Scientist: The target is a bacteriocin immunity protein from Aerococcus: MDLKQSFTESLEHLVESLEANHPEARTTRFVRESLAEVKEAEGVALTGQIQQFLEKAPIVKSSEKLDFSVEEKELWRKVLDHKQLGNNLWGLSL

The starting binder is: SKELREYFEKFKEAFKKFRRVARPEAAELYLEFEKAFKKFEKNEDDPLEFAEEMSDIFQKHYPTVFEKFSKKEKLMYFDVRRAFLDFLETLADN

Colleague: Every structure and binding outcome here is computed rather than measured.

Scientist: The first mutant is Gln59Thr/Tyr62Leu/Arg81Gln. Binder Gln59 and Tyr62 only graze the target, while Arg81 hydrogen-bonds to target Gln51 and salt-bridges Glu55. Should binding rise or fall?

Colleague: Neither; it is predicted to stay about level, so we keep the starting design. Thr59 remains peripheral, Leu62 meets target Trp90, and Gln81 hydrogen-bonds to Gln51 and Glu55, perhaps offsetting the lost salt bridge.

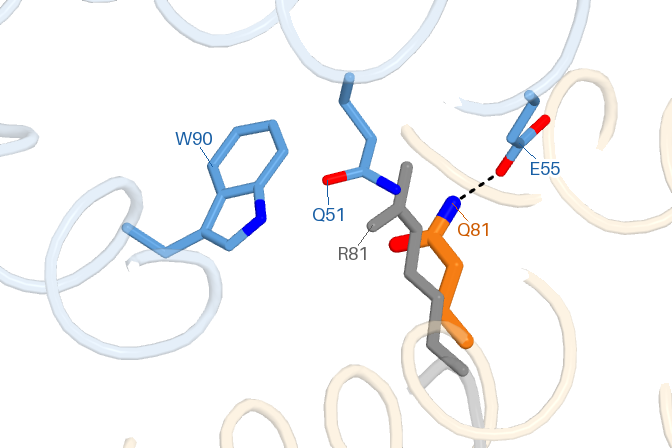
Arg81Gln near target Gln51, Glu55 and Trp90, with the old side chain gray, the new one orange and target residues blue. Each close-up shows one of several predicted models, with close polar atoms joined by dashes; only those that persist from model to model count as bonds in the text.

Scientist: Binder Phe66 rests against target Trp90 and Leu94. Is Phe66Leu tolerated?

Colleague: Yes, with predicted affinity essentially unchanged, though it isn't adopted. Leucine keeps only the Leu94 contact, so a smaller hydrophobic group seems sufficient here.

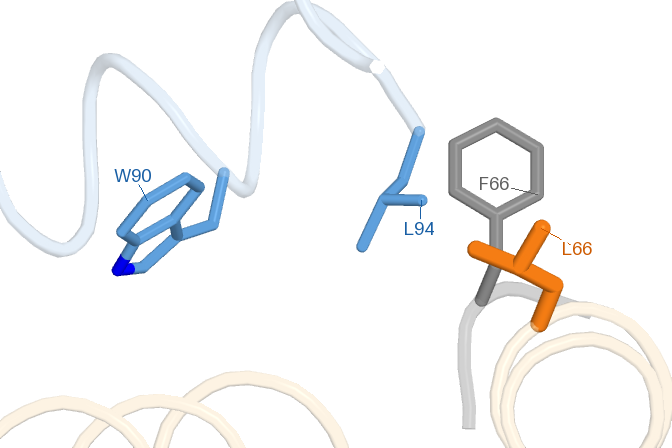
Phe66Leu near target Trp90 and Leu94.

Scientist: Binder Leu85 lies against target Leu54, Glu55 and Lys83. Does Leu85Asn help, hurt or do nothing?

Colleague: It hurts predicted binding badly. Asn85 touches only Lys83, and binder Arg81 loses its bond to the target backbone. A polar amide probably covers this largely nonpolar patch poorly.

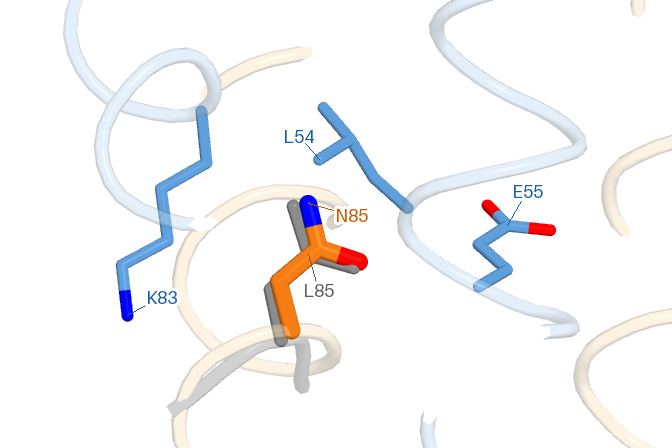
Leu85Asn near target Leu54, Glu55 and Lys83.

Scientist: Next is Phe58Leu/Phe66Glu/Leu91Pro. Binder Phe58 brushes target Glu55, Phe66 meets Trp90 and Leu94, and Leu91 touches Ser62. Which way should binding move?

Colleague: Sharply down, most likely, and no reliable complex emerges. Proline may disrupt the binder's fourth helix, and glutamate brings charge to hydrophobic neighbors, but neither can be singled out.

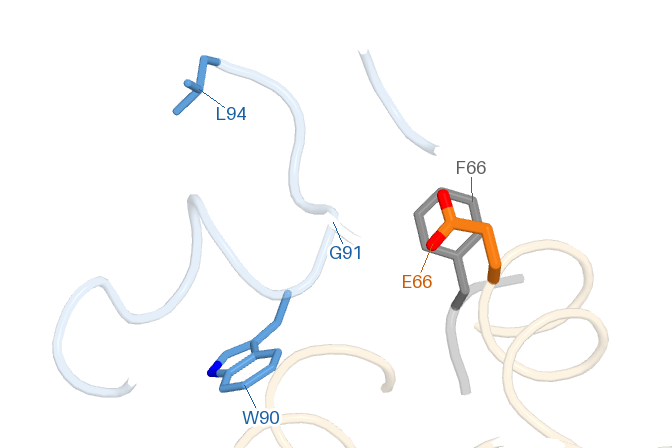
Phe66Glu near target Trp90, Gly91 and Leu94.

Scientist: Is Phe58Tyr/Leu88Phe/Ala92Trp tolerated? Binder Phe58 is marginal, Leu88 covers target Glu55, Pro58 and Ile59, and Ala92 sits against Pro58 and Lys61.

Colleague: No, predicted affinity collapses, leaving the binder's placement uncertain. All three side chains grow, so crowding is plausible.

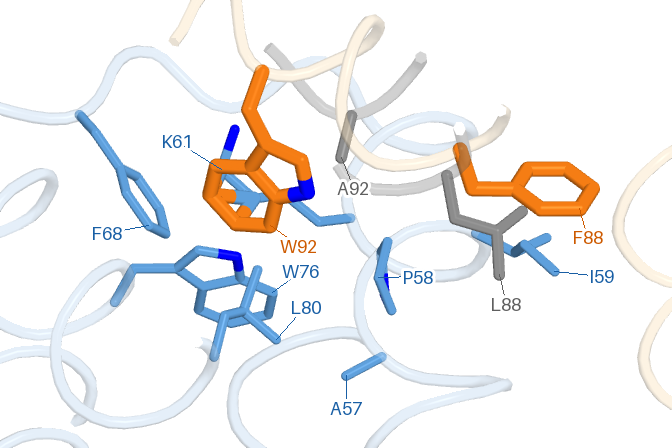
Ala92Trp and Leu88Phe near target Pro58, Ile59 and Lys61.

Scientist: How would you rate Leu85Val, replacing the binder leucine on target Leu54, Glu55 and Lys83?

Colleague: It hurts in the prediction, though less than asparagine. Valine keeps Leu54 and Lys83 but misses Glu55. It is hydrophobic, but probably too short.

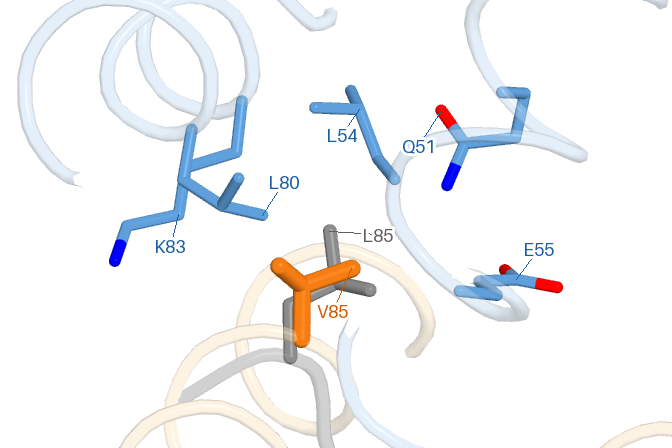
Leu85Val near target Leu54, Glu55 and Lys83.

Scientist: Binder Ser55 hydrogen-bonds to target Glu55 and Lys56, Glu89 salt-bridges Lys83, and Ala92 bonds through its backbone to Lys61 and Ser62. Would Ser55Asn/Glu89Tyr/Ala92Tyr raise or lower binding?

Colleague: Lower it greatly, by prediction. Asn55 moves onto target Ile59, both tyrosines meet Pro58, and Tyr89 bonds to the Leu54 backbone. Those gains apparently cannot replace the original polar links, all now missing, and binder Leu48's lost contacts.

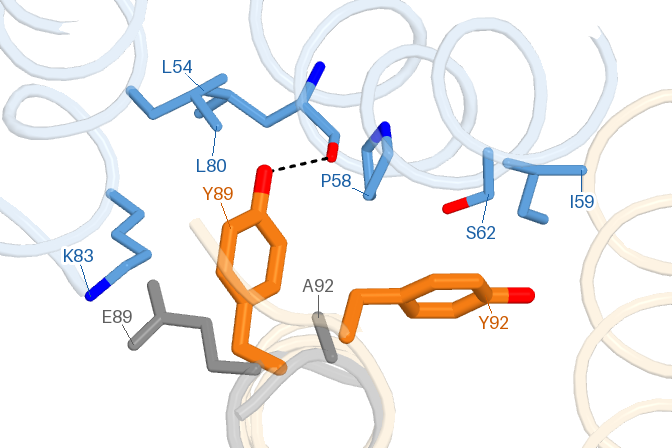
Glu89Tyr and Ala92Tyr near target Leu54, Pro58 and Lys83, with the old binder laid onto the new pose.

Scientist: Binder Leu48 and Leu88 both touch target Ile59, and Leu91 touches Ser62. Does affinity survive Leu48Asn/Leu88Phe/Leu91Phe?

Colleague: No, a large loss is expected, with no dependable binding arrangement. Lost hydrophobic cover or oversized rings could be responsible. Leu88Phe appears in two such mutants, but never alone.

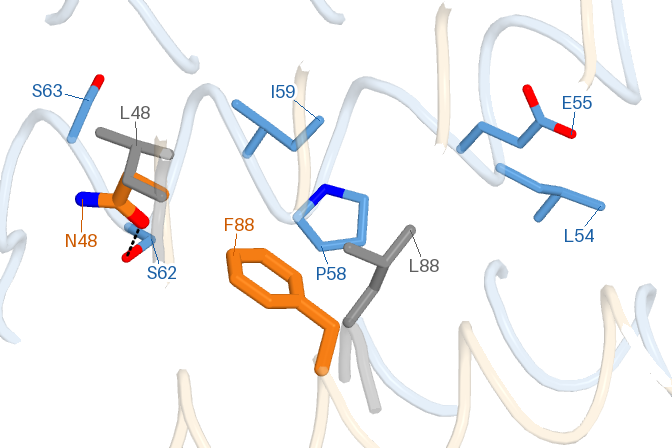
Leu88Phe and Leu48Asn near target Pro58, Ile59 and Ser63.

Scientist: Binder Ala51 also touches target Ile59. Is Ala51Met helpful, harmful or neutral?

Colleague: Very harmful to modelled binding; the complex is no longer confidently placed. The space beside Ile59 may not accommodate such a long side chain.

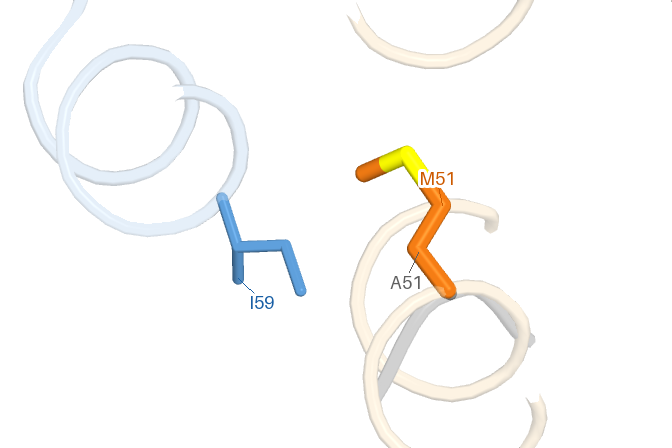
Ala51Met near target Ile59.

Scientist: Should Leu85Arg, at the binder's contact with target Leu54, Glu55 and Lys83, strengthen or weaken binding?

Colleague: Weaken it severely, most likely, with no trustworthy structure. Although Glu55 offers an opposite charge, arginine's length and its proximity to positive Lys83 may outweigh that.

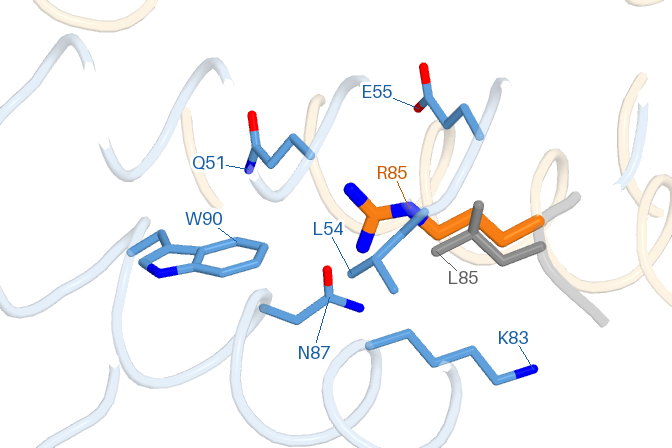
Leu85Arg near target Leu54, Glu55 and Lys83.

Scientist: Is Arg81Trp tolerated? The binder's arginine bonds to the target's Gln51 backbone and pairs with Glu55.

Colleague: Yes, and predicted affinity improves greatly, making this the current lead. Trp81 spreads across target Gln51, Leu54, Glu55, Lys83, Leu89 and Trp90, and hydrogen-bonds to Glu55. Its broad ring probably fills a hydrophobic hollow that arginine leaves open. Binder Tyr62 also gains hydrogen bonds to target Thr47 and the Leu89 backbone.

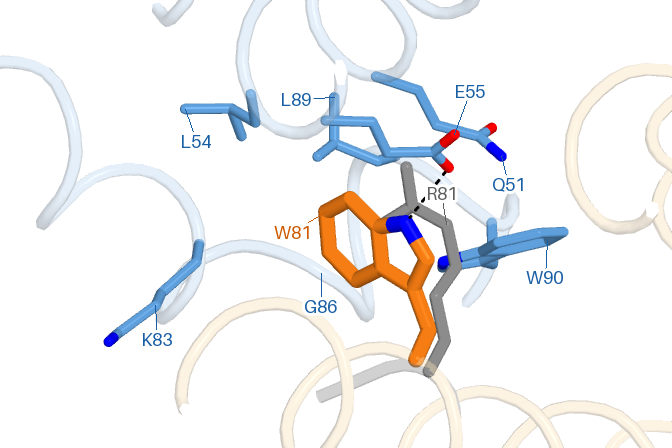
Arg81Trp near target Leu54, Glu55, Leu89 and Trp90.

Scientist: In the current lead, binder Leu48 and Ala51 touch target Ile59, while Phe66 meets Val44, Trp90 and Gly91. What's your rating of Leu48Gln/Ala51Leu/Phe66Met?

Colleague: It hurts predicted binding. Gln48 hydrogen-bonds to target Ser62 and the Ile59 backbone, and Leu51 still reaches Ile59. But Met66 only skims Trp90, which binder Val65 and Tyr77 also leave. That looser packing may be the cost, though no edit is isolated.

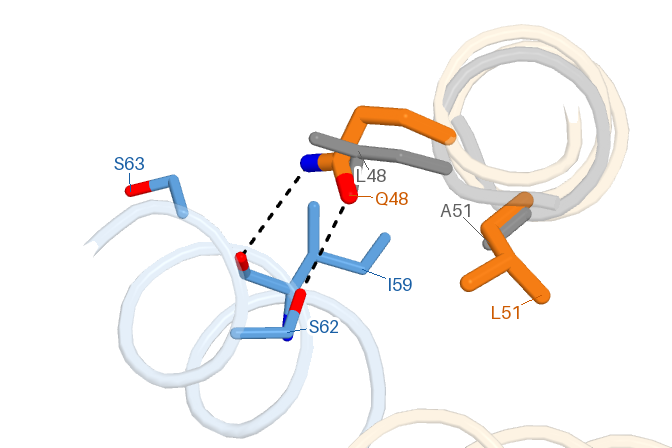
Leu48Gln and Ala51Leu near target Ile59, Ser62 and Ser63.

Scientist: Binder Leu85 still touches target Leu54, Glu55 and Lys83. Would Leu85Tyr move binding up or down?

Colleague: Far down, the prediction says. Tyr85 misses Glu55, binder Trp81 loses target Gln51 and Leu89, and binder Asp86 loses its salt bridge to Lys83. The ring seems too bulky for its neighbors to stay seated.

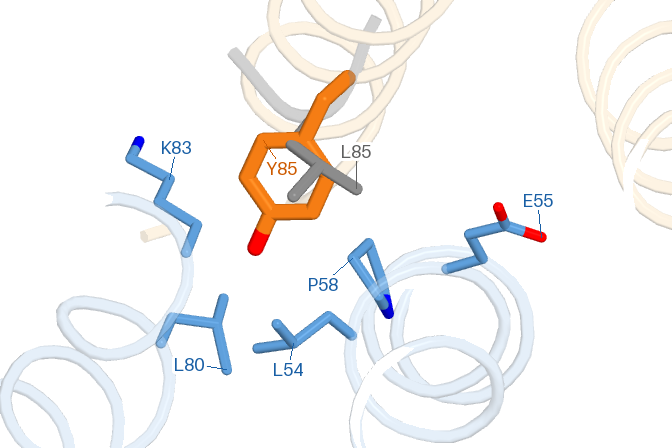
Leu85Tyr near target Leu54, Glu55 and Lys83.

Scientist: Binder Gln59 now lies against target Gln52 and hydrogen-bonds to Glu55. Is Gln59Ser tolerated?

Colleague: No, predicted affinity falls. Serine hardly reaches either partner, probably being too short. Threonine appeared in a neutral mutant earlier, but Gln59 then had little contact to lose.

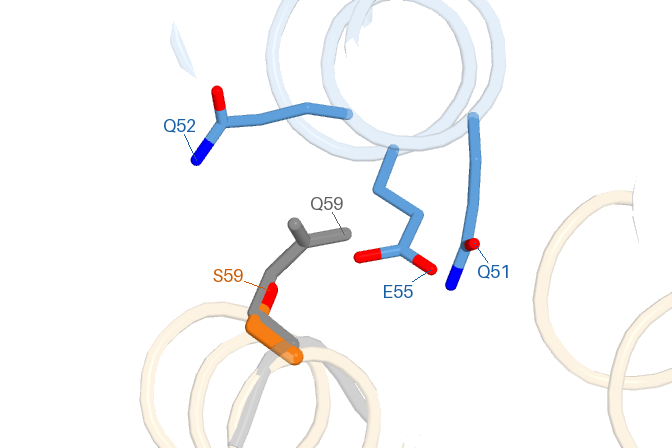
Gln59Ser near target Gln52 and Glu55.

Scientist: Binder Glu52 touches target Ile59, Tyr62 bonds to Thr47 and Leu89, and Phe78 lies on Gly86 and Trp90. How does Glu52Arg/Tyr62Arg/Phe78Met rate?

Colleague: It helps predicted binding and becomes the current lead. Arg52 makes little contact, Arg62 hydrogen-bonds to target Thr47 and Gln51, and Met78 adds Asn87 and Leu92. Arginine's reach and methionine's flexibility may suit these surfaces, but the credit can't be divided.

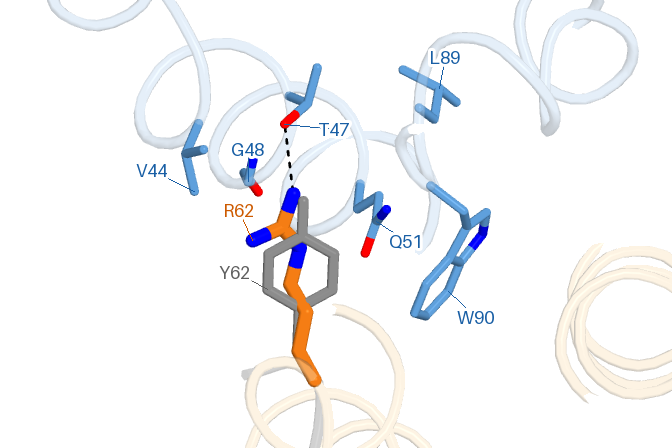
Tyr62Arg near target Thr47, Gly48 and Gln51.

Scientist: Binder Tyr77 leans on target Trp90. Would Tyr77Phe raise or lower binding?

Colleague: Neither appreciably, in the prediction, so the current lead stays. Phenylalanine keeps that contact, suggesting the hydroxyl is dispensable.

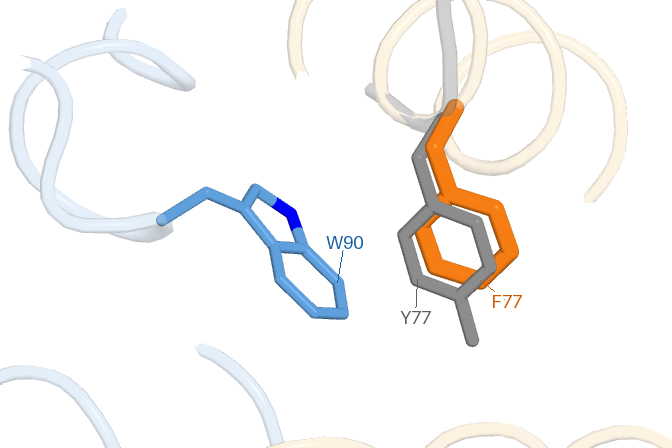
Tyr77Phe near target Trp90.

Scientist: Is Arg62Phe/Trp81Arg/Asp93Glu tolerated? Binder Arg62 bonds to target Thr47 and Gln51, Trp81 fills the hollow by Leu54 and Trp90, and Asp93 grazes Lys61.

Colleague: No, predicted affinity drops steeply. Phe62 meets Trp90 without hydrogen bonds, and Glu93 finds no steady partner. Arg81 regains its salt bridge but leaves the hollow, probably a major cost given the earlier single edit there.

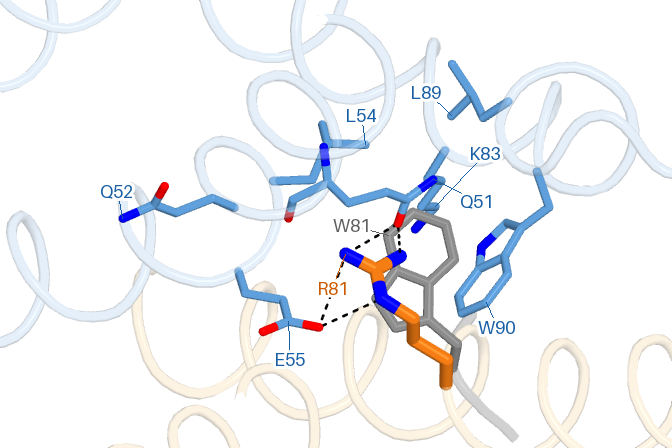
Trp81Arg near target Gln51, Leu54, Glu55 and Trp90.

Scientist: Which design is best overall?

Colleague: The one carrying Glu52Arg/Tyr62Arg/Phe78Met/Arg81Trp, with a confidently modelled interface and far better predicted binding than the start: SKELREYFEKFKEAFKKFRRVARPEAAELYLEFEKAFKKFEKNEDDPLEFAREMSDIFQKHRPTVFEKFSKKEKLMYMDVWRAFLDFLETLADN

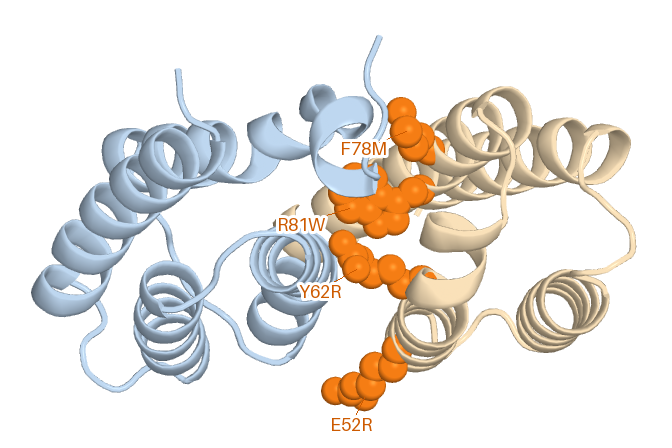
The final complex, with the target pale blue, the binder pale orange and side chains differing from the start as orange spheres.

Scientist: What does this target want from a binder?

Colleague: The predictions favor tryptophan at binder position 81, against target Leu54, Leu89 and Trp90, with leucine beside it at 85. Binder Leu48, Ala51 and Leu88 cover target Ile59, while hydrophobic residues at 66, 77 and 78 surround Trp90.

Polar contacts complete the favored interface: binder Gln59 reaching target Glu55, Arg62 bonding to Thr47 and Gln51, Ser55 and Asp56 engaging Lys56, and Asp86 and Glu89 pairing with Lys83. Of these, only position 59 has a single edit supporting it.

The predictions argue against shorter, polar or bulkier replacements at binder 85, methionine at 51 and serine at 59. Aromatic rings at 88 and 92 and proline at 91 also look risky, though that evidence comes only from combined edits.